A tyrosine in a loop, with a leucine beside it, marked the site addressed on a peptidyl-prolyl cis-trans isomerase from Belliella. The binder was a helical miniprotein of 94 residues.

Target sequence: MKRLSVVILSFFLLATGCISDQENADVILQREIQAFEKYIADNNVTGVKEERDPGLGFIFIWKETSESGVKPVPGQRVTVDYVGKFLENVVFDTSKEAVAKANNIFNANRIYEPLTYTFNAGSVIPGFDFAVSKMDIGDKILAFIPSLYAYGRAGSPPVIGGNTPLIFELELLPTILEEEDESDD

Starting design: SEENDTEEQKEARKEIKEVIKQLEKLVKKKADNKLLVKLFKAMKKAAEAADFGAVVKTAFEADNNKKELGEGDPLVQAILAGFIQLVKLVAILQ

All structures and outcomes described here were computed, and none was tested experimentally.

In the starting model, the binder's third helix laid Phe52 against target Leu148, Val56 against target Tyr149, and Phe60 against a hydrophobic patch of target Leu56, Phe58, Pro126, Phe130 and Tyr149. Binder Asp63 and Asn64 met a more polar edge, while the fourth helix contributed Ile84, Val87 and Lys88. Each candidate was made from, and compared with, the best design so far, called the baseline.

## Candidate 1: D63K

Judged against the baseline, the D63K variant's predicted hold on the target was far looser. Binder Asp63 had packed against target Leu56 and Phe130 and formed a salt bridge with Lys134, although it lay near the like charges of Glu51 and Asp53. The lysine paired with target Asp53 in a different binding pose and kept none of the former packing. Reversing the charge may have traded one repulsion for another, given the nearby target Lys134.

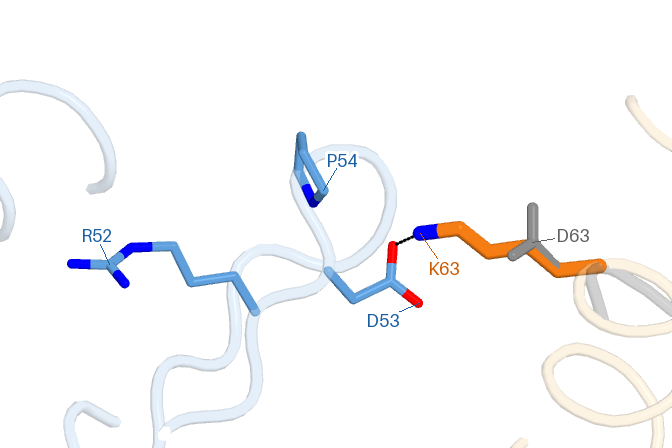
D63K near target Arg52, Asp53 and Pro54, with the old binder laid onto the new pose, the old side chain in gray, the new one in orange and target residues in blue. In every panel, a dashed line is a polar contact in that particular model; the discussion ignores those that don't recur across predictions.

## Candidate 2: F52L

Of the baseline and the F52L variant, the better predicted binder was the baseline. Leucine still touched target Leu148, but the pose shifted and binder Phe60 lost contact with target Phe58. The broader aromatic ring probably helped to seat the third helix.

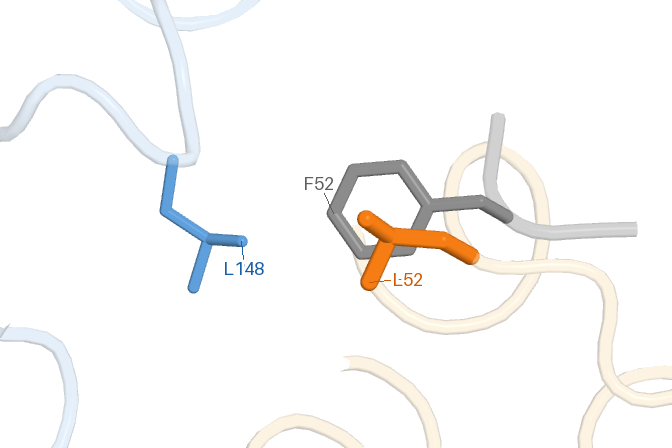
F52L beside target Leu148.

## Candidate 3: N64S and I84A

Introduced into the baseline, N64S and I84A severely impaired predicted binding. Binder Asn64 had hydrogen-bonded to target Ser133 and Lys134, and Ile84 had rested on target Gly55 and Leu56. The variant docked differently: its Ser64 bonded to target Asn107, and its Ala84 lay against target Pro157 and Pro158, with a backbone hydrogen bond to the latter. The smaller side chains may have anchored the original pose less well, but their effects could not be separated.

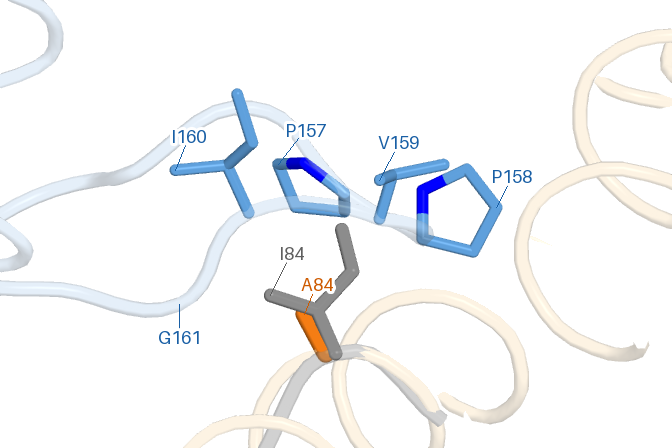
I84A near target Pro157, Pro158 and Val159, with the old binder laid onto the new pose.

## Candidate 4: V56F and I92L

Together, V56F and I92L made the design bind far worse in the prediction. Binder Val56 had packed against target Tyr149, whereas Ile92 had no consistent target contact. The variant could not be placed with confidence. Crowding by a phenyl ring in the space of a valine was a plausible cause, although a contribution from I92L was not excluded.

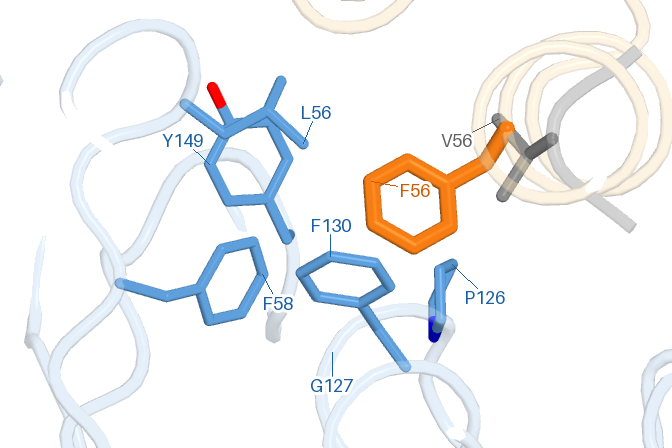
V56F with target Leu56, Pro126, Phe130 and Tyr149.

## Candidate 5: I84L and K88N

With I84L and K88N, the modelled hold on the target was much looser than the baseline's. In a shifted pose, binder Leu84 kept the isoleucine's contacts with target Gly55 and Leu56. Binder Lys88 had packed against target Asp26 and formed a salt bridge with it, but the shorter, neutral asparagine only grazed that residue and target Leu148. The lost ion pair was the more visible change, though neither edit was tested alone.

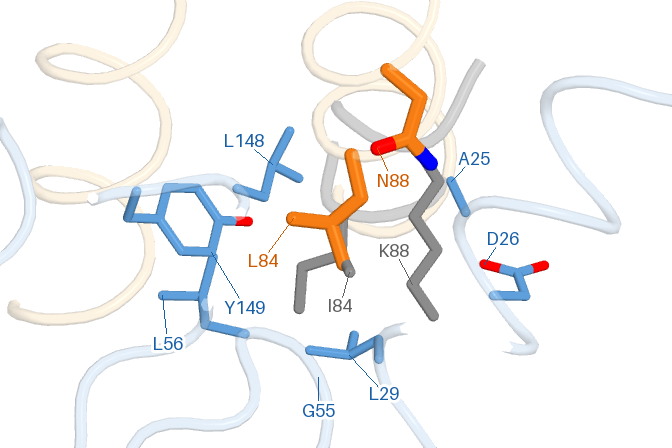
K88N and I84L with target Asp26, Gly55, Leu56 and Leu148.

## Candidate 6: K66L and V87R

Between the baseline and the variant carrying K66L and V87R, the prediction strongly favored the baseline. Binder Lys66 had made no regular contact with the target at this stage, while Val87 had packed against target Tyr149. No reliable pose emerged for the variant. A long, charged arginine may have been hard to accommodate at a compact nonpolar contact, but K66L could also have contributed.

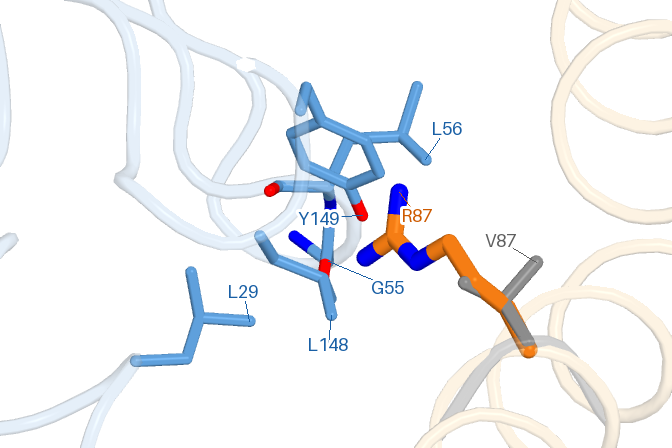
V87R near target Leu29, Leu148 and Tyr149, with the variant laid onto the earlier design's pose.

## Candidate 7: Q94M

Swapped into the baseline, Q94M left predicted binding about the same. Neither glutamine nor methionine at the binder's C-terminus made lasting contact with the target, although the pose moved. The added hydrophobic surface apparently had no partner, and the edit was not kept.

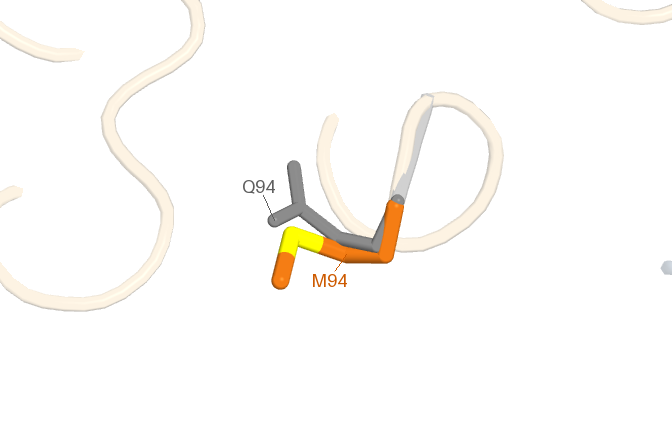
Q94M, with the old binder laid onto the new pose and no target residue close enough to be drawn.

## Candidate 8: I84F

The I84F edit made the design a far poorer predicted binder. Phenylalanine packed against target Gly55 and Leu56, just as isoleucine had, so the contacts did not explain the loss. One possibility was that a rigid, bulky ring fitted badly against this target loop.

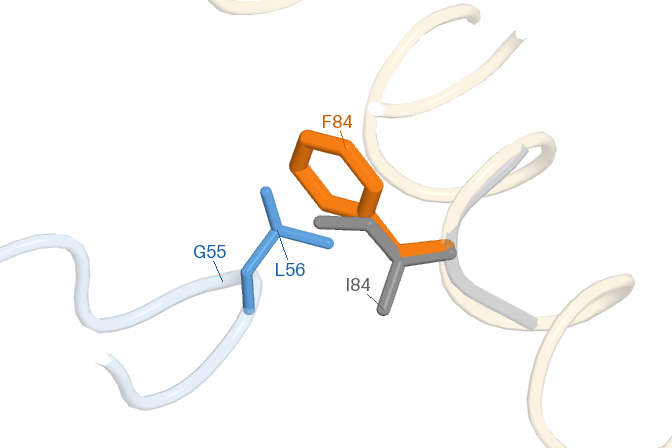
I84F beside target Gly55 and Leu56, with the old binder laid onto the new pose.

## Candidate 9: K30Q and I84A

Relative to the baseline, K30Q with I84A gave a much looser computed hold. Binder position 30, in the first helix, had no stable target contact with either side chain. Binder Ala84 again left target Gly55 and Leu56 for Pro157 and Pro158, bonding to the Pro158 backbone, and binder Phe60 lost target Phe58. The same relocation in both alanine-containing candidates suggested that a methyl group was too small to hold this position in place.

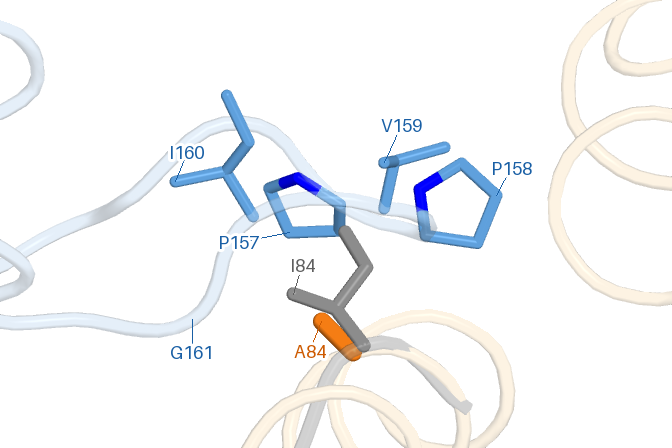
I84A near target Pro157, Pro158 and Val159, with the old binder laid onto the new pose.

## Candidate 10: K57R

Of the baseline and the K57R variant, the baseline was expected to bind better. Binder Lys57 had brushed target Asn120, and arginine brushed both Asn120 and Gly122. The pose shifted, bringing binder Val56 against target Pro126. These added contacts did not account for the decline.

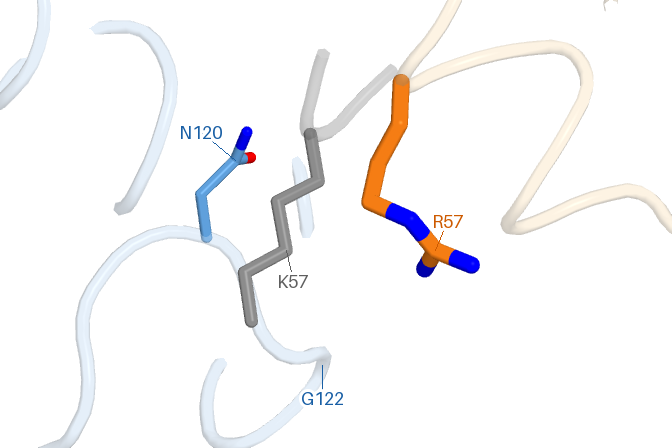
K57R beside target Asn120 and Gly122.

## Candidate 11: D63H

Placed in the baseline, D63H boosted predicted binding. The histidine gave up the aspartate's salt bridge with target Lys134 and its contact with Phe130, but kept target Leu56 and both packed against and hydrogen-bonded to target Asp53. A compact, largely neutral ring probably suited this edge because it replaced repulsion with a hydrogen bond without adding a full positive charge.

As the pose adjusted, binder Glu8 formed a salt bridge with target Arg153, binder Val56 reached target Pro126, and binder Lys57 packed against target Asn120. The D63H design became the baseline.

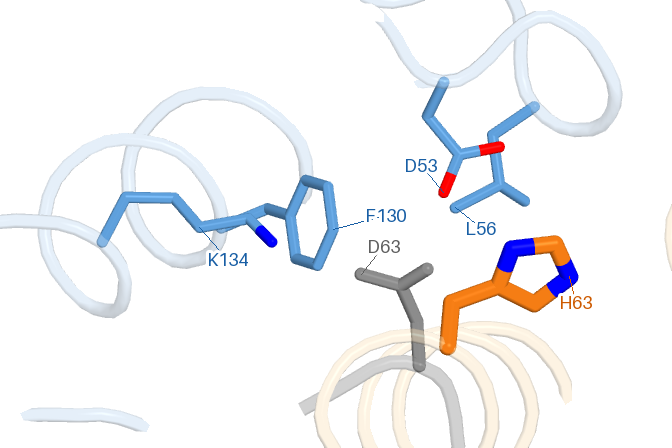
D63H with target Asp53, Leu56, Phe130 and Lys134.

## Candidate 12: F60L and I84V

The pair F60L and I84V made the design bind far worse in the model. Binder Leu60 touched the same hydrophobic patch as Phe60, but Val84 only skimmed target Gly55, Leu56 and Tyr149. In the shifted pose, binder His63 lost its hydrogen bond and packing with target Asp53, and binder Lys57 left target Asn120, while binder Asn64 gained target Phe130. Shrinking both side chains may have loosened the fit, with neither edit individually implicated.

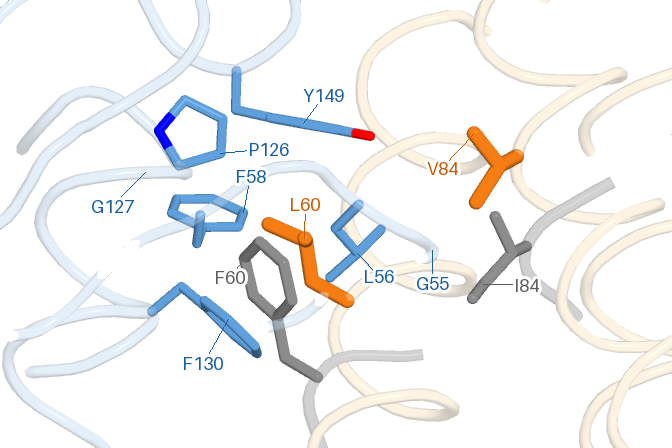
F60L and I84V with target Gly55, Leu56, Phe58, Pro126, Phe130 and Tyr149.

## Candidate 13: N64T and I84E

Judged against the baseline, the variant with N64T and I84E had a firmer predicted hold. Binder Thr64 lacked the asparagine's hydrogen bonds to target Ser133 and Lys134, and only lightly touched Phe130 and Lys134. Binder Glu84 packed against target Gly55 but no longer Leu56. With a shift in pose, binder Val87 gained packing against target Tyr149, and binder Lys57 lost its packing against target Asn120.

Since both edited positions lost contacts, the benefit may have come from how the helices settled, and it could not be assigned to either edit. Both were carried into the new baseline.

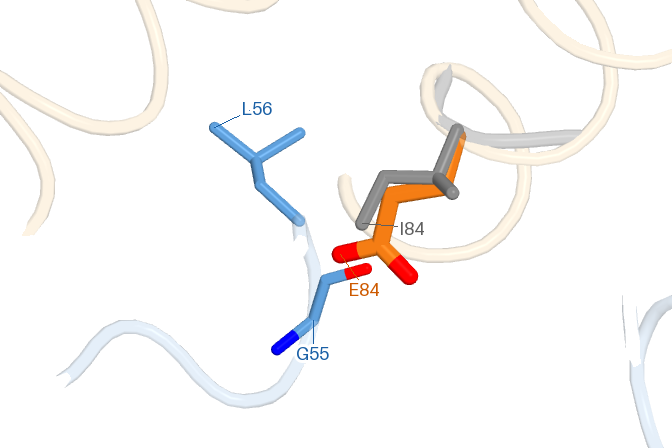
I84E beside target Gly55 and Leu56, with the old binder laid onto the new pose.

## Candidate 14: F52L

Of the updated baseline and its F52L variant, the better predicted binder was the baseline. This time the leucine made no persistent target contact, whereas binder Phe52 had packed against target Leu148. The result in both backgrounds suggested that the ring's size and reach mattered.

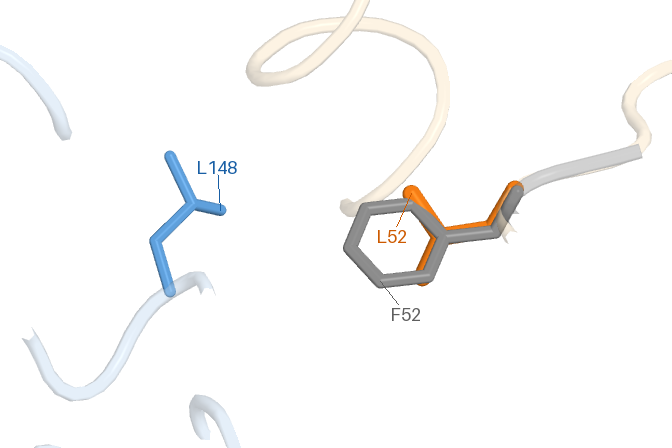
F52L near target Leu148.

## Candidate 15: H63M

Swapped into the baseline, H63M greatly impaired modelled binding. Binder His63 had hydrogen-bonded to target Asp53 and packed against Asp53, Gly55 and Leu56. The methionine variant had no dependable pose, possibly because its side chain could offer packing but could not donate that hydrogen bond.

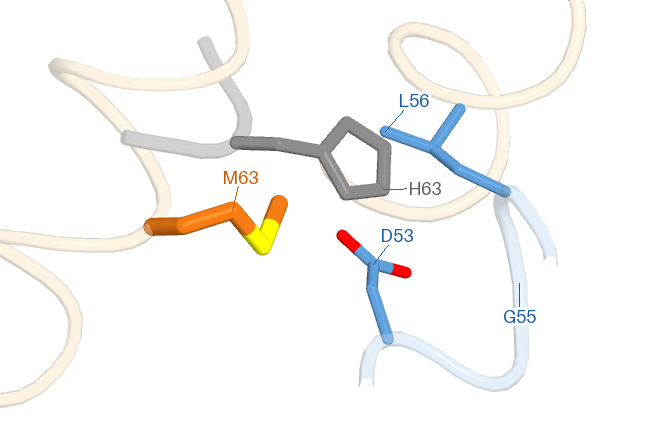
H63M with target Asp53, Gly55 and Leu56.

## Candidate 16: H63W

The H63W edit made the design a much weaker predicted binder, and its placement on the target was uncertain. Tryptophan retains an aromatic ring and an NH donor, but its larger indole probably could not reproduce the histidine's fit against target Asp53, Gly55 and Leu56.

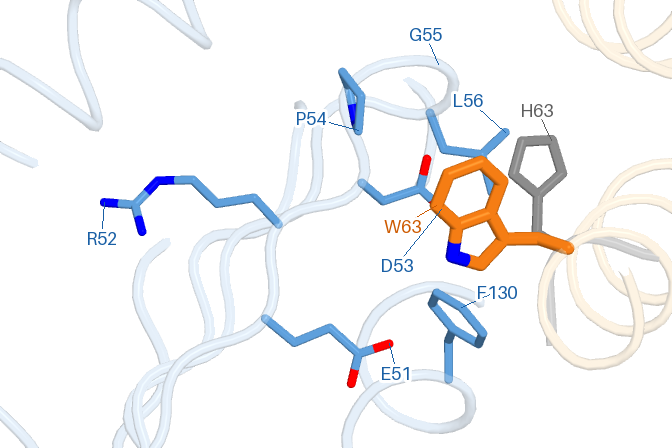
H63W with target Asp53, Gly55, Leu56 and Phe130.

## Candidate 17: V56T and H63D

Compared with the baseline, V56T with H63D gave a far looser predicted hold. Binder Thr56 kept target Tyr149 but lost Pro126. The restored binder Asp63 regained its salt bridge with target Lys134 and still touched Leu56, but faced the like charge of Asp53 instead of bonding to it.

Binder Lys66 also lost a salt bridge with target Asp53, and binder Val87 lost target Leu148, although binder Glu84 gained target Leu56. Renewed repulsion was consistent with candidate 11, and a hydroxyl group at the nonpolar binder position 56 may have added to the loss.

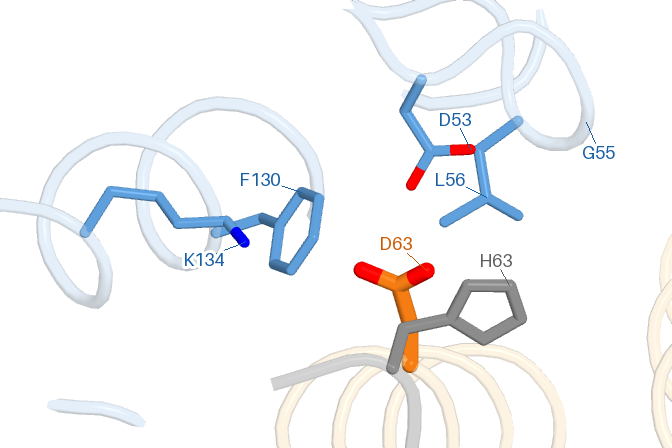
H63D with target Asp53, Gly55, Leu56, Phe130 and Lys134.

## What the predictions favored

The best design was candidate 13, carrying D63H, N64T and I84E. It was predicted to bind far better than the starting design, with a confidently modelled interface.

Final design: SEENDTEEQKEARKEIKEVIKQLEKLVKKKADNKLLVKLFKAMKKAAEAADFGAVVKTAFEAHTNKKELGEGDPLVQAILAGFEQLVKLVAILQ

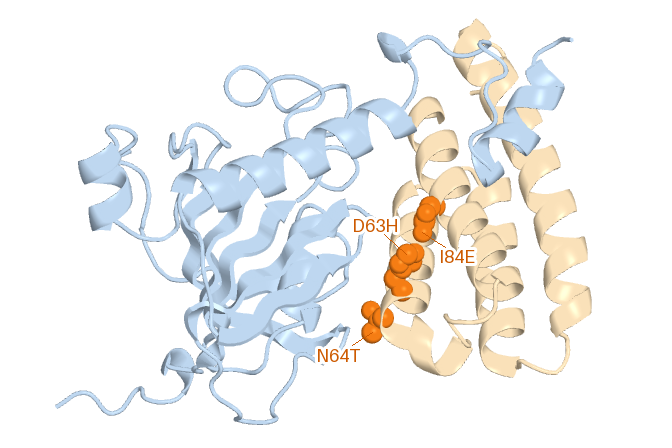
The whole final complex, with the target in pale blue, the binder in pale orange and the side chains that differ from the start as orange spheres.

The predictions favored a nonpolar center with closely matched side-chain sizes. Binder Phe60 covered target Leu56, Phe58, Pro126, Phe130 and Tyr149, and binder Phe52 reached target Leu148. Small valines at binder positions 56 and 87 flanked target Tyr149, also touching Pro126 and Leu148, respectively. Leucine at 52 was disfavored on its own, whereas the evidence against leucine at 60 and larger or polar residues at 56 and 87 came from paired edits.

Around this center, the models favored complementary polar groups. Target Asp53 was best met by a compact hydrogen-bond donor, binder His63, supported by a salt bridge from binder Lys66. Binder Lys88 paired with target Asp26, binder Glu8 paired with target Arg153, and binder Lys57 bonded to the backbone of target Asn120. Binder position 84 did not need to be hydrophobic, since glutamate served against target Gly55 when accompanied by Thr64.

The predictions argued against aspartate, lysine, methionine or tryptophan at binder position 63, arginine at 57, and phenylalanine or, less certainly, alanine at 84.